The target is large ribosomal subunit protein uL18: MKVDRKTATHRRHQRIRRKIAGTPEQPRLAVYRSNRHIYAQVIDDVHQRTLVAASTLEAPLRSGEEGTATCEAATAVGRLVAERAKEKGITAVVFDRGGKLYHGRVKAVADAAREAGLDF

The starting nanobody, numbered sequentially along its chain: QVQLVESGGGLVQPGGSLRLSCAASGITFSGKFVGWYRQAPGKQRELVARSSSSGILYYADSVKGRFTISRDNDKSTVYLQMNSLKPEDTAVYYCNIIYEDDDGYNELRSWGQGTQVTVSS

Modelled complex:
Amino acid sequence: MKVDRKTATHRRHQRIRRKIAGTPEQPRLAVYRSNRHIYAQVIDDVHQRTLVAASTLEAPLRSGEEGTATCEAATAVGRLVAERAKEKGITAVVFDRGGKLYHGRVKAVADAAREAGLDF
Amino acid sequence: QVQLVESGGGLVQPGGSLRLSCAASGITFSGKFVGWYRQAPGKQRELVARSSSSGILYYADSVKGRFTISRDNDKSTVYLQMNSLKPEDTAVYYCNIIYEDDDGYNELRSWGQGTQVTVSS
Repeated sequence: MKVDRKTATHRRHQRIRRKIAGTPEQPRLAVYRSNRHIYAQVIDDVHQRTLVAASTLEAPLRSGEEGTATCEAATAVGRLVAERAKEKGITAVVFDRGGKLYHGRVKAVADAAREAGLDF
Repeated sequence: QVQLVESGGGLVQPGGSLRLSCAASGITFSGKFVGWYRQAPGKQRELVARSSSSGILYYADSVKGRFTISRDNDKSTVYLQMNSLKPEDTAVYYCNIIYEDDDGYNELRSWGQGTQVTVSS
């Protein structure tokens, strides 16, 4: 009976326990979203420091016409955090989508950061 | 299944040129990030060039002006034209594609087997 296999499809391919940690050489790009805002941080988990961050709480992004929780806002956050990372000499990161799907606003942050030159 | 096969590597003198090709099966390049990485002995794999899902091009500083990424979606092939080669460009070159799984929940990557480029006098 094939219906049970399709019904029990594994929508989340999380068979390996997720363990994403950033180092000084390859820090963690973490993305968080709320109902109203989008946040990205580049984190050195070895030294427990946020190296750079960007969010829609900041004046350049908060005053956007598109609002603060849209894919357009997420694109702006992703671009800005990547530019800030490059200013600090950070070129490669590990992406941490925080358990969220690679879709919508999370994808928009990731795609923009890649377009700006971050390797992940 | 997605498969990527690189070709076009070889031995070349400094100042020479090579054109790498990456042929894909089981996937199309349209709308996806496609890139070239390289790994020299004893070093980490590094991004060399990338074409974004919307066609924006990125190049590492070490190769700007010398390397050109392009793609031919009809042939499911991506290229890396490498000019003015230097000994520092010696590495195994890999192509890579970033895409989504069938349900769109996860980001997936596929890599080729790599092609050796050696720049030596």

Every structure and outcome here reflects how a prediction model sees the interface, and none comes from an experiment.

## L57T

Problem: What does L57T, in the binder's CDR2, do to the starting design?

Solution: Computed binding is essentially unchanged. Neither leucine nor threonine keeps steady contact with the target, which probably explains the indifference. Binder E100 gains a salt bridge to target K107, but the starting design remains the baseline.

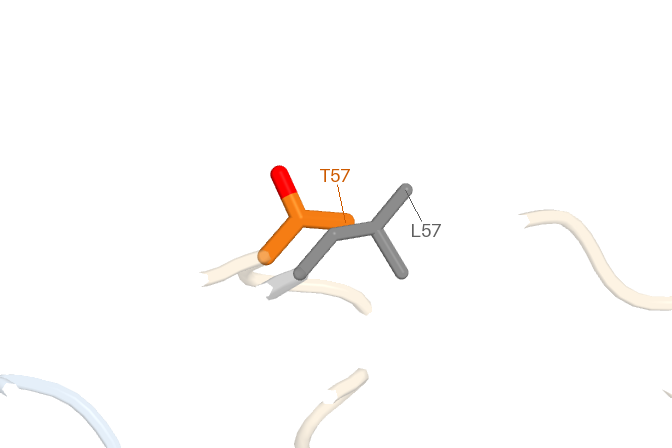
L57T, with no target residue near enough to draw; close-ups show old side chains in gray, new ones in orange and target residues in blue. Throughout, dashed lines are the polar contacts of just the one model drawn; the description keeps to bonds found in a majority of the models.

## S52P/Y58F

Problem: How does CDR2 respond to S52P/Y58F?

Solution: Computed binding goes down. Proline still rests against target E115 but cannot donate serine's hydrogen bond, while F58 lies against target A116 as well as G117. The pose shifts, and binder S54 and I56 both let go of E115. That weakened hold may be the cost, though neither mutation is tested alone.

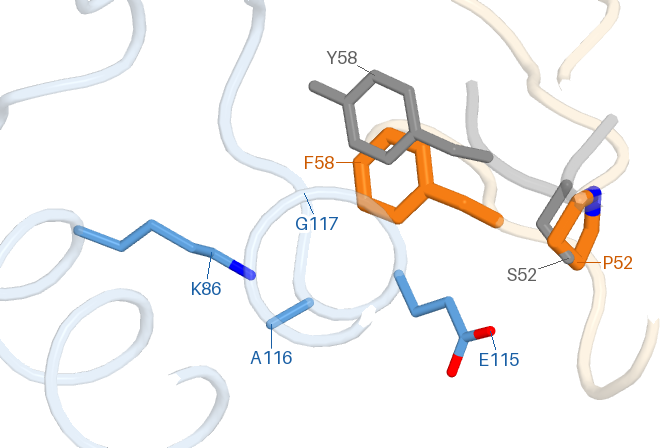
S52P/Y58F with target K86, E115, A116 and G117.

## F33T/S53P

Problem: What comes of F33T/S53P, in CDR1 and CDR2 respectively?

Solution: This variant is inferior by the score. The binder's F33 ring lies across target D111, R114 and E115 on a helix, whereas the small threonine only grazes D111. Position 53 stays at the fringe with either residue, so lost ring packing is the likelier cause.

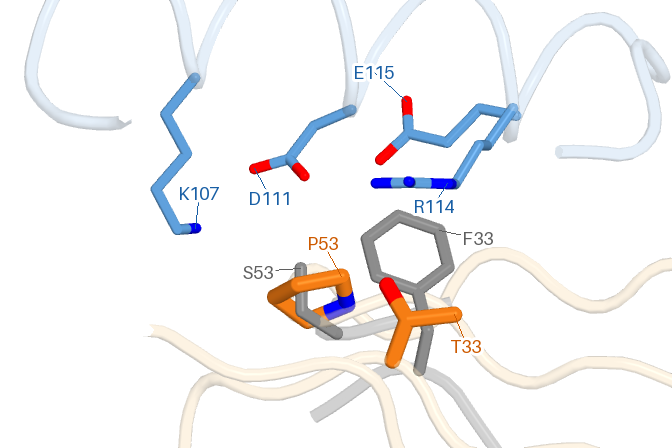
F33T/S53P with target K107, D111, R114 and E115.

## I98A/N106R

Problem: What happens with I98A/N106R in CDR3?

Solution: Computed binding goes down sharply, and the model cannot place the binder with confidence. In the baseline, I98 presses against target R114 and N106 hydrogen-bonds to target R97. Alanine offers less packing surface, and arginine would bring positive charge toward R97. Either could be responsible.

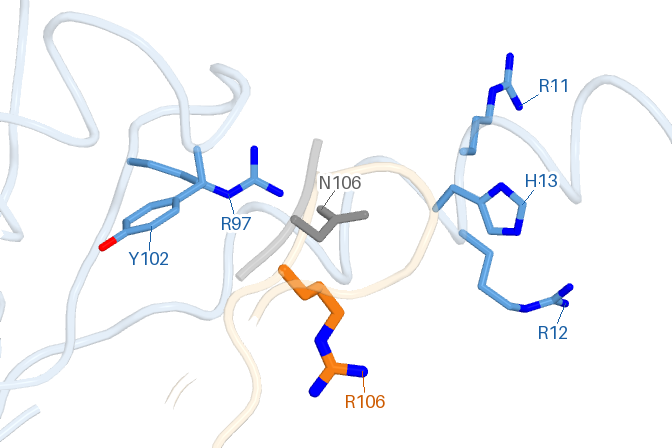
N106R with target R11, R12, H13, R97 and Y102.

## Y58W

Problem: How does Y58W in CDR2 fare on its own?

Solution: Computed binding goes up, and Y58W enters the baseline. Both rings sit against target G117. Glycine has no side chain, so the broader tryptophan may cover its exposed backbone better. Elsewhere, binder Y105 trades a backbone hydrogen bond with target Y102 for one with target R97.

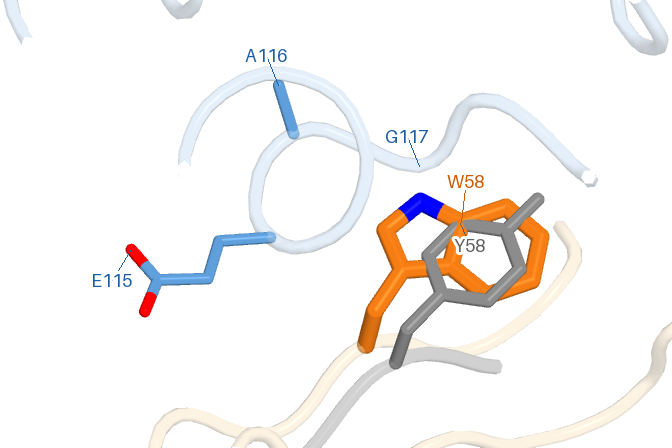
Y58W with target E115, A116 and G117.

## S53Y/R109Q

Problem: What is the effect of S53Y/R109Q, spanning CDR2 and CDR3?

Solution: The score is about level, so the baseline stands. Y53 leans on target D111, which serine only brushed. Q109 removes a positive charge near target R114 but loses arginine's hydrogen bond to the target F120 backbone. These gains and losses may cancel.

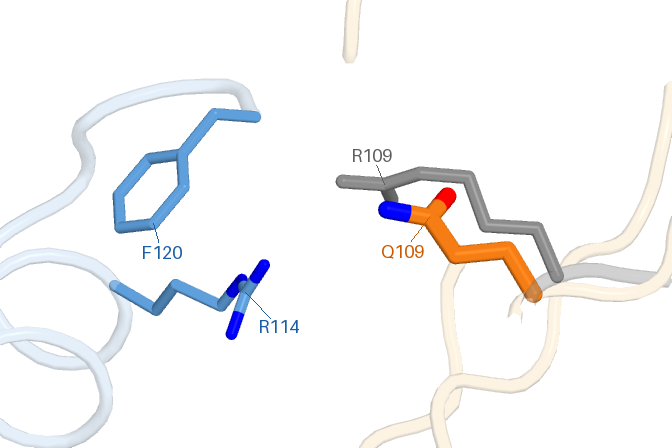
R109Q with target R114 and F120.

## E107P

Problem: What does E107P do in CDR3?

Solution: The variant is superior by the score and becomes the baseline. Proline keeps the packing against target Y102 while giving up glutamate's hydrogen bond to it and a salt bridge to target R114. Binder R109 meanwhile leaves R114's like charge, releases the target F120 backbone and pairs with target D119. A stiffer loop and a better-placed R109 plausibly outweigh the lost bonds.

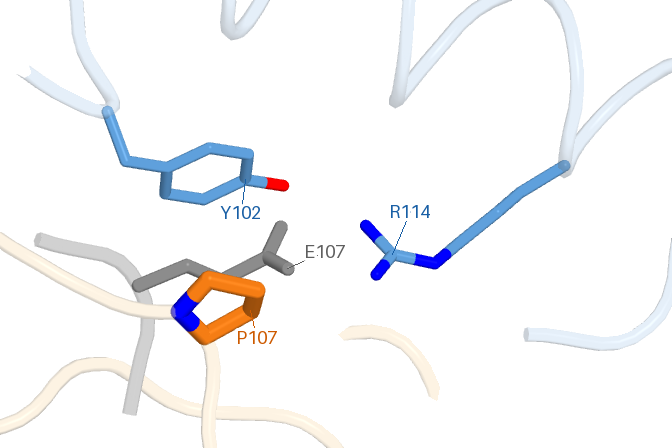
E107P with target Y102 and R114.

## R50L/D103N

Problem: How does the design take R50L/D103N, in CDR2 and CDR3?

Solution: Computed binding goes far down, with no reliable placement. Despite their like charges, binder R50 lies against target R114, and it hydrogen-bonds to the backbone of target L118 and F120. Leucine's side chain cannot make those bonds. Binder D103 only skims target T9, making R50L the stronger suspect.

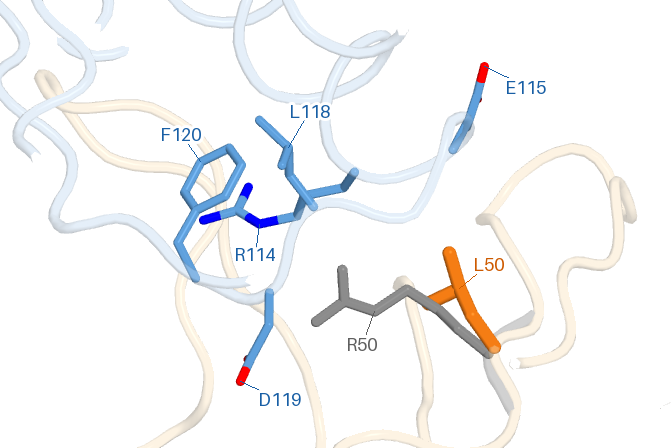
R50L overlaid on the baseline's pose, with target R114, E115, L118, D119 and F120.

## F33Y/D102Q

Problem: What follows from F33Y/D102Q, in CDR1 and CDR3?

Solution: This pair is markedly inferior by the score. Y33 adds hydrogen bonds to target D111 but no longer packs against target E115. Neutral Q102 loses the salt bridge that aspartate makes with target R5. Either loss could matter, and the added bonds evidently do not compensate.

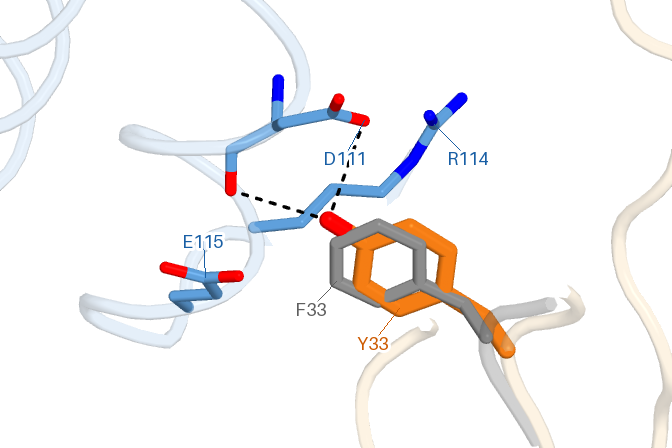
F33Y with target D111, R114 and E115.

## S53P/Y105D

Problem: Where does S53P/Y105D, in CDR2 and CDR3, leave the design?

Solution: Computed binding goes up, and both mutations carry forward. Binder Y105 rests against target H13 and L101; aspartate instead forms salt bridges with target R12 and R15, keeping the backbone hydrogen bond to target R97. P53 has no lasting target contact. An acid among arginines is the natural explanation, although proline may contribute by shaping CDR2.

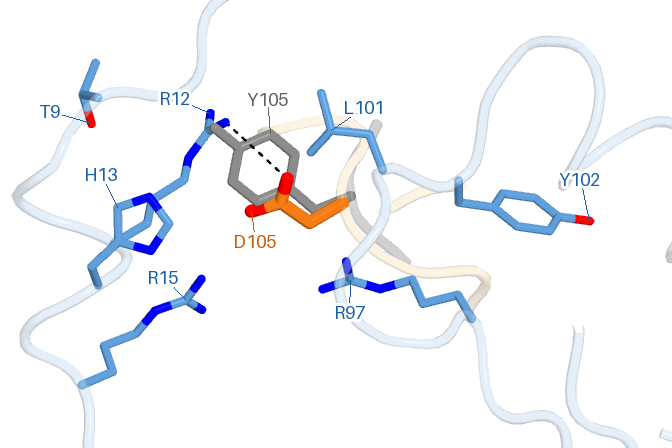
Y105D with target R12, H13, R15, R97 and L101.

## R50D

Problem: What does the charge reversal R50D do in CDR2?

Solution: Computed binding goes down steeply, and the model settles on no convincing pose. Aspartate might seem a good partner for target R114, but it is short, cannot donate arginine's hydrogen bonds to the target backbone and would sit near acidic target D119. This single mutation shows that R50 matters, probably for its reach and hydrogen bonding.

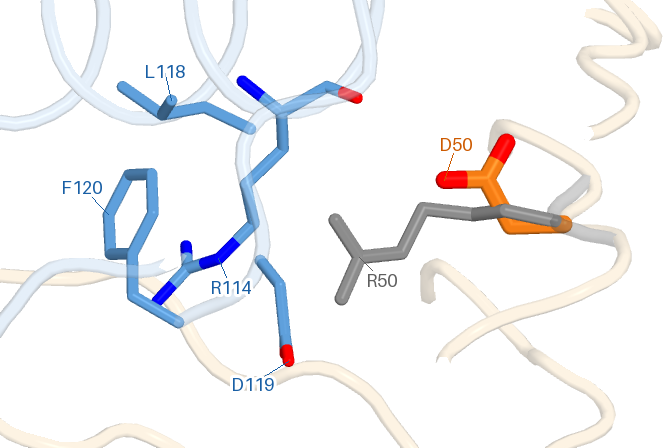
R50D overlaid on the baseline's pose, with target R114, L118, D119 and F120.

## W58D/G104A

Problem: How does W58D/G104A, in CDR2 and CDR3, compare with the baseline?

Solution: It is far inferior by the score, and its placement is uncertain. Aspartate removes the broad ring covering target G117. Binder G104 only brushes target Y102, but alanine could restrict a backbone shape the loop needs. The two effects cannot be separated.

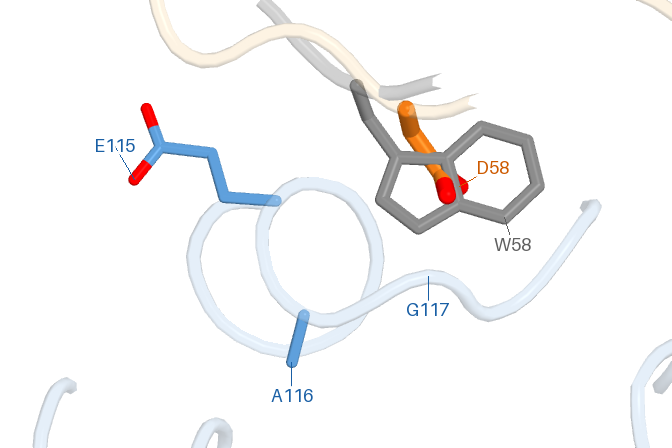
W58D with target E115, A116 and G117.

## F33H/N106R

Problem: What results from F33H/N106R, in CDR1 and CDR3?

Solution: Computed binding goes down. Histidine hydrogen-bonds to target D111 and still meets target R114, but gives up packing on target E115. R106 loses asparagine's hydrogen bond to target R97 and hardly engages that like-charged neighbor. Both mutations may contribute.

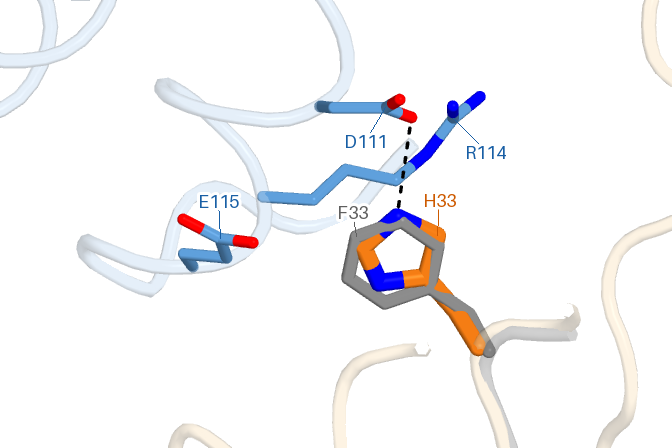
F33H with target D111, R114 and E115.

## S54R/E100D

Problem: What does S54R/E100D bring to CDR2 and CDR3?

Solution: The pair is superior by the score and joins the baseline. Where serine only grazed target E115, R54 forms a salt bridge, despite approaching positive target R79. The shorter D100 eases off target Y102, while binder G104 gains a backbone hydrogen bond to that tyrosine and binder D105 swaps its backbone bond to target R97 for a salt bridge. Binder R50 also shifts a hydrogen bond from the backbone of target F120 to that of R114. The gain could come from either mutation or both.

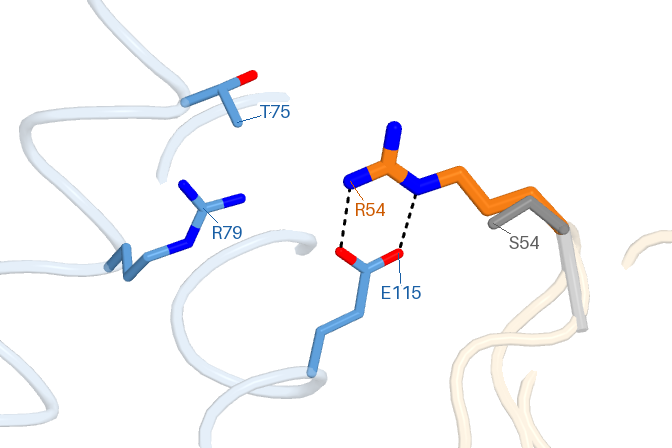
S54R with target T75, R79 and E115.

## P107I

Problem: What happens when CDR3 takes P107I?

Solution: Computed binding goes down. Isoleucine also packs against target Y102, but the supporting bonds from binder R50 to target R114, binder G104 to target Y102 and binder D105 to target R97 disappear. Proline outscores both glutamate and isoleucine here, which suggests that its control of loop shape matters more than hydrophobic bulk.

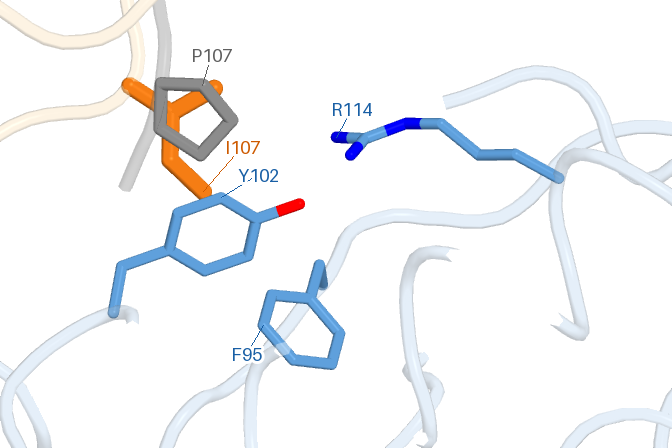
P107I with target F95, Y102 and R114.

## D100N

Problem: How much does D100N in CDR3 change things?

Solution: Computed binding goes down heavily, and the binder adopts a different pose. D100 makes only glancing contact with target Y102 and K107, and N100 has no steady partner. Such light contacts do not explain so large a drop. The negative charge, shared by the original glutamate, may help orient the loop near K107.

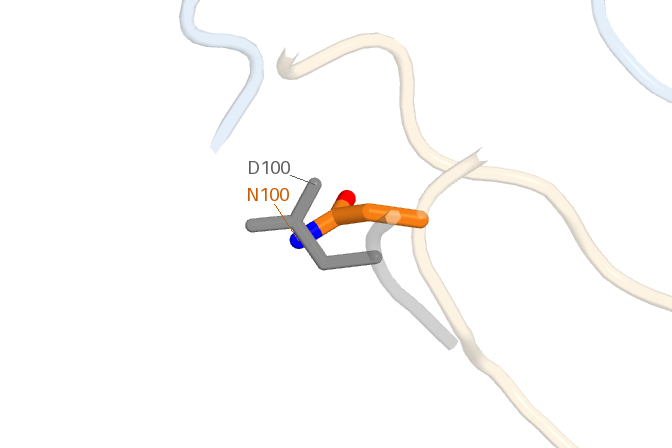
D100N with the old binder overlaid on the variant's pose and no target residue near enough to draw.

## F33R/R109H

Problem: What does F33R/R109H do, in CDR1 and CDR3?

Solution: It is inferior by the score, so the baseline holds. R33 forms a salt bridge with target D111 but crowds the positive target R114. Packing on target E115 is lost, along with the contacts that binder S52 and I56 make to it. H109 drops the salt bridge to target D119 and only skims target F120. Either mutation could account for the decline.

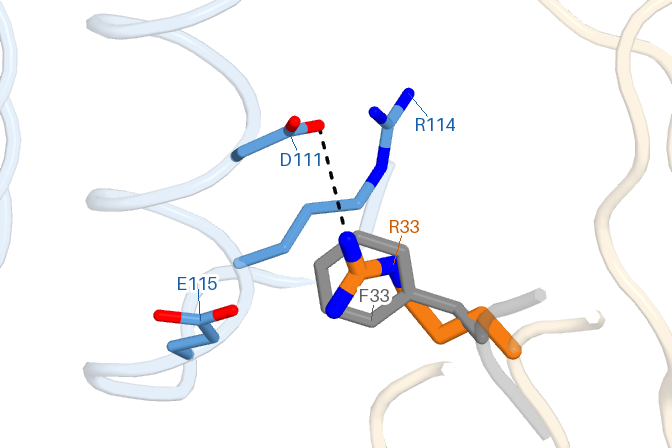
F33R with target D111, R114 and E115.

## What this target wants

The best design carries S53P/S54R/Y58W/E100D/Y105D/E107P. Its computed binding is far above that of the start, and its interface is predicted with confidence.

Its sequence is: QVQLVESGGGLVQPGGSLRLSCAASGITFSGKFVGWYRQAPGKQRELVARSSPRGILWYADSVKGRFTISRDNDKSTVYLQMNSLKPEDTAVYYCNIIYDDDDGDNPLRSWGQGTQVTVSS

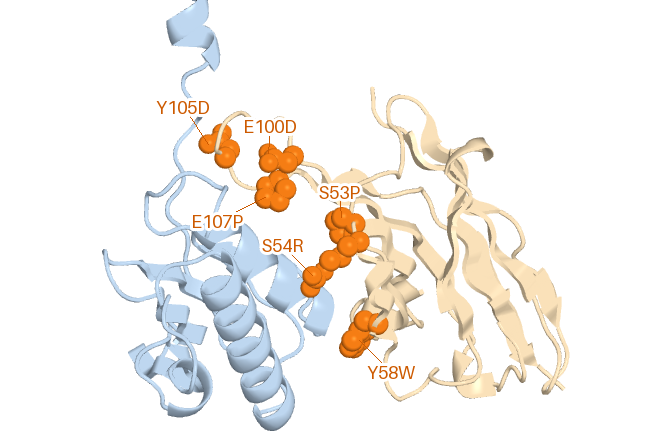
The final complex, with the target in pale blue, the binder in pale orange and side chains that differ from the start as orange spheres.

On the target helix bearing D111, R114 and E115, the predictions favor nonpolar packing edged with polar partners. Binder F33, I56 and I98 supply the packing, while S52 hydrogen-bonds to target E115 and R54 pairs with its charge. Every variant replacing F33 scores lower, though each also carries a second mutation.

Along the target's tail, G117 to F120, they favor a broad ring at binder position 58 and arginine at 50 to bond with the backbone. Binder Y37, L47 and R109 gather around target D119.

Near target R97, Y102 and K107, they favor acids at binder positions 100 and 105, a small backbone-bonding glycine at 104, a neutral hydrogen-bonding asparagine at 106 and proline at 107. The clearest changes to avoid are replacing R50, neutralizing D100 and trading P107 for a bulkier hydrophobic residue. With less certainty, the predictions also disfavor arginine at 106 and loss of the ring at 58.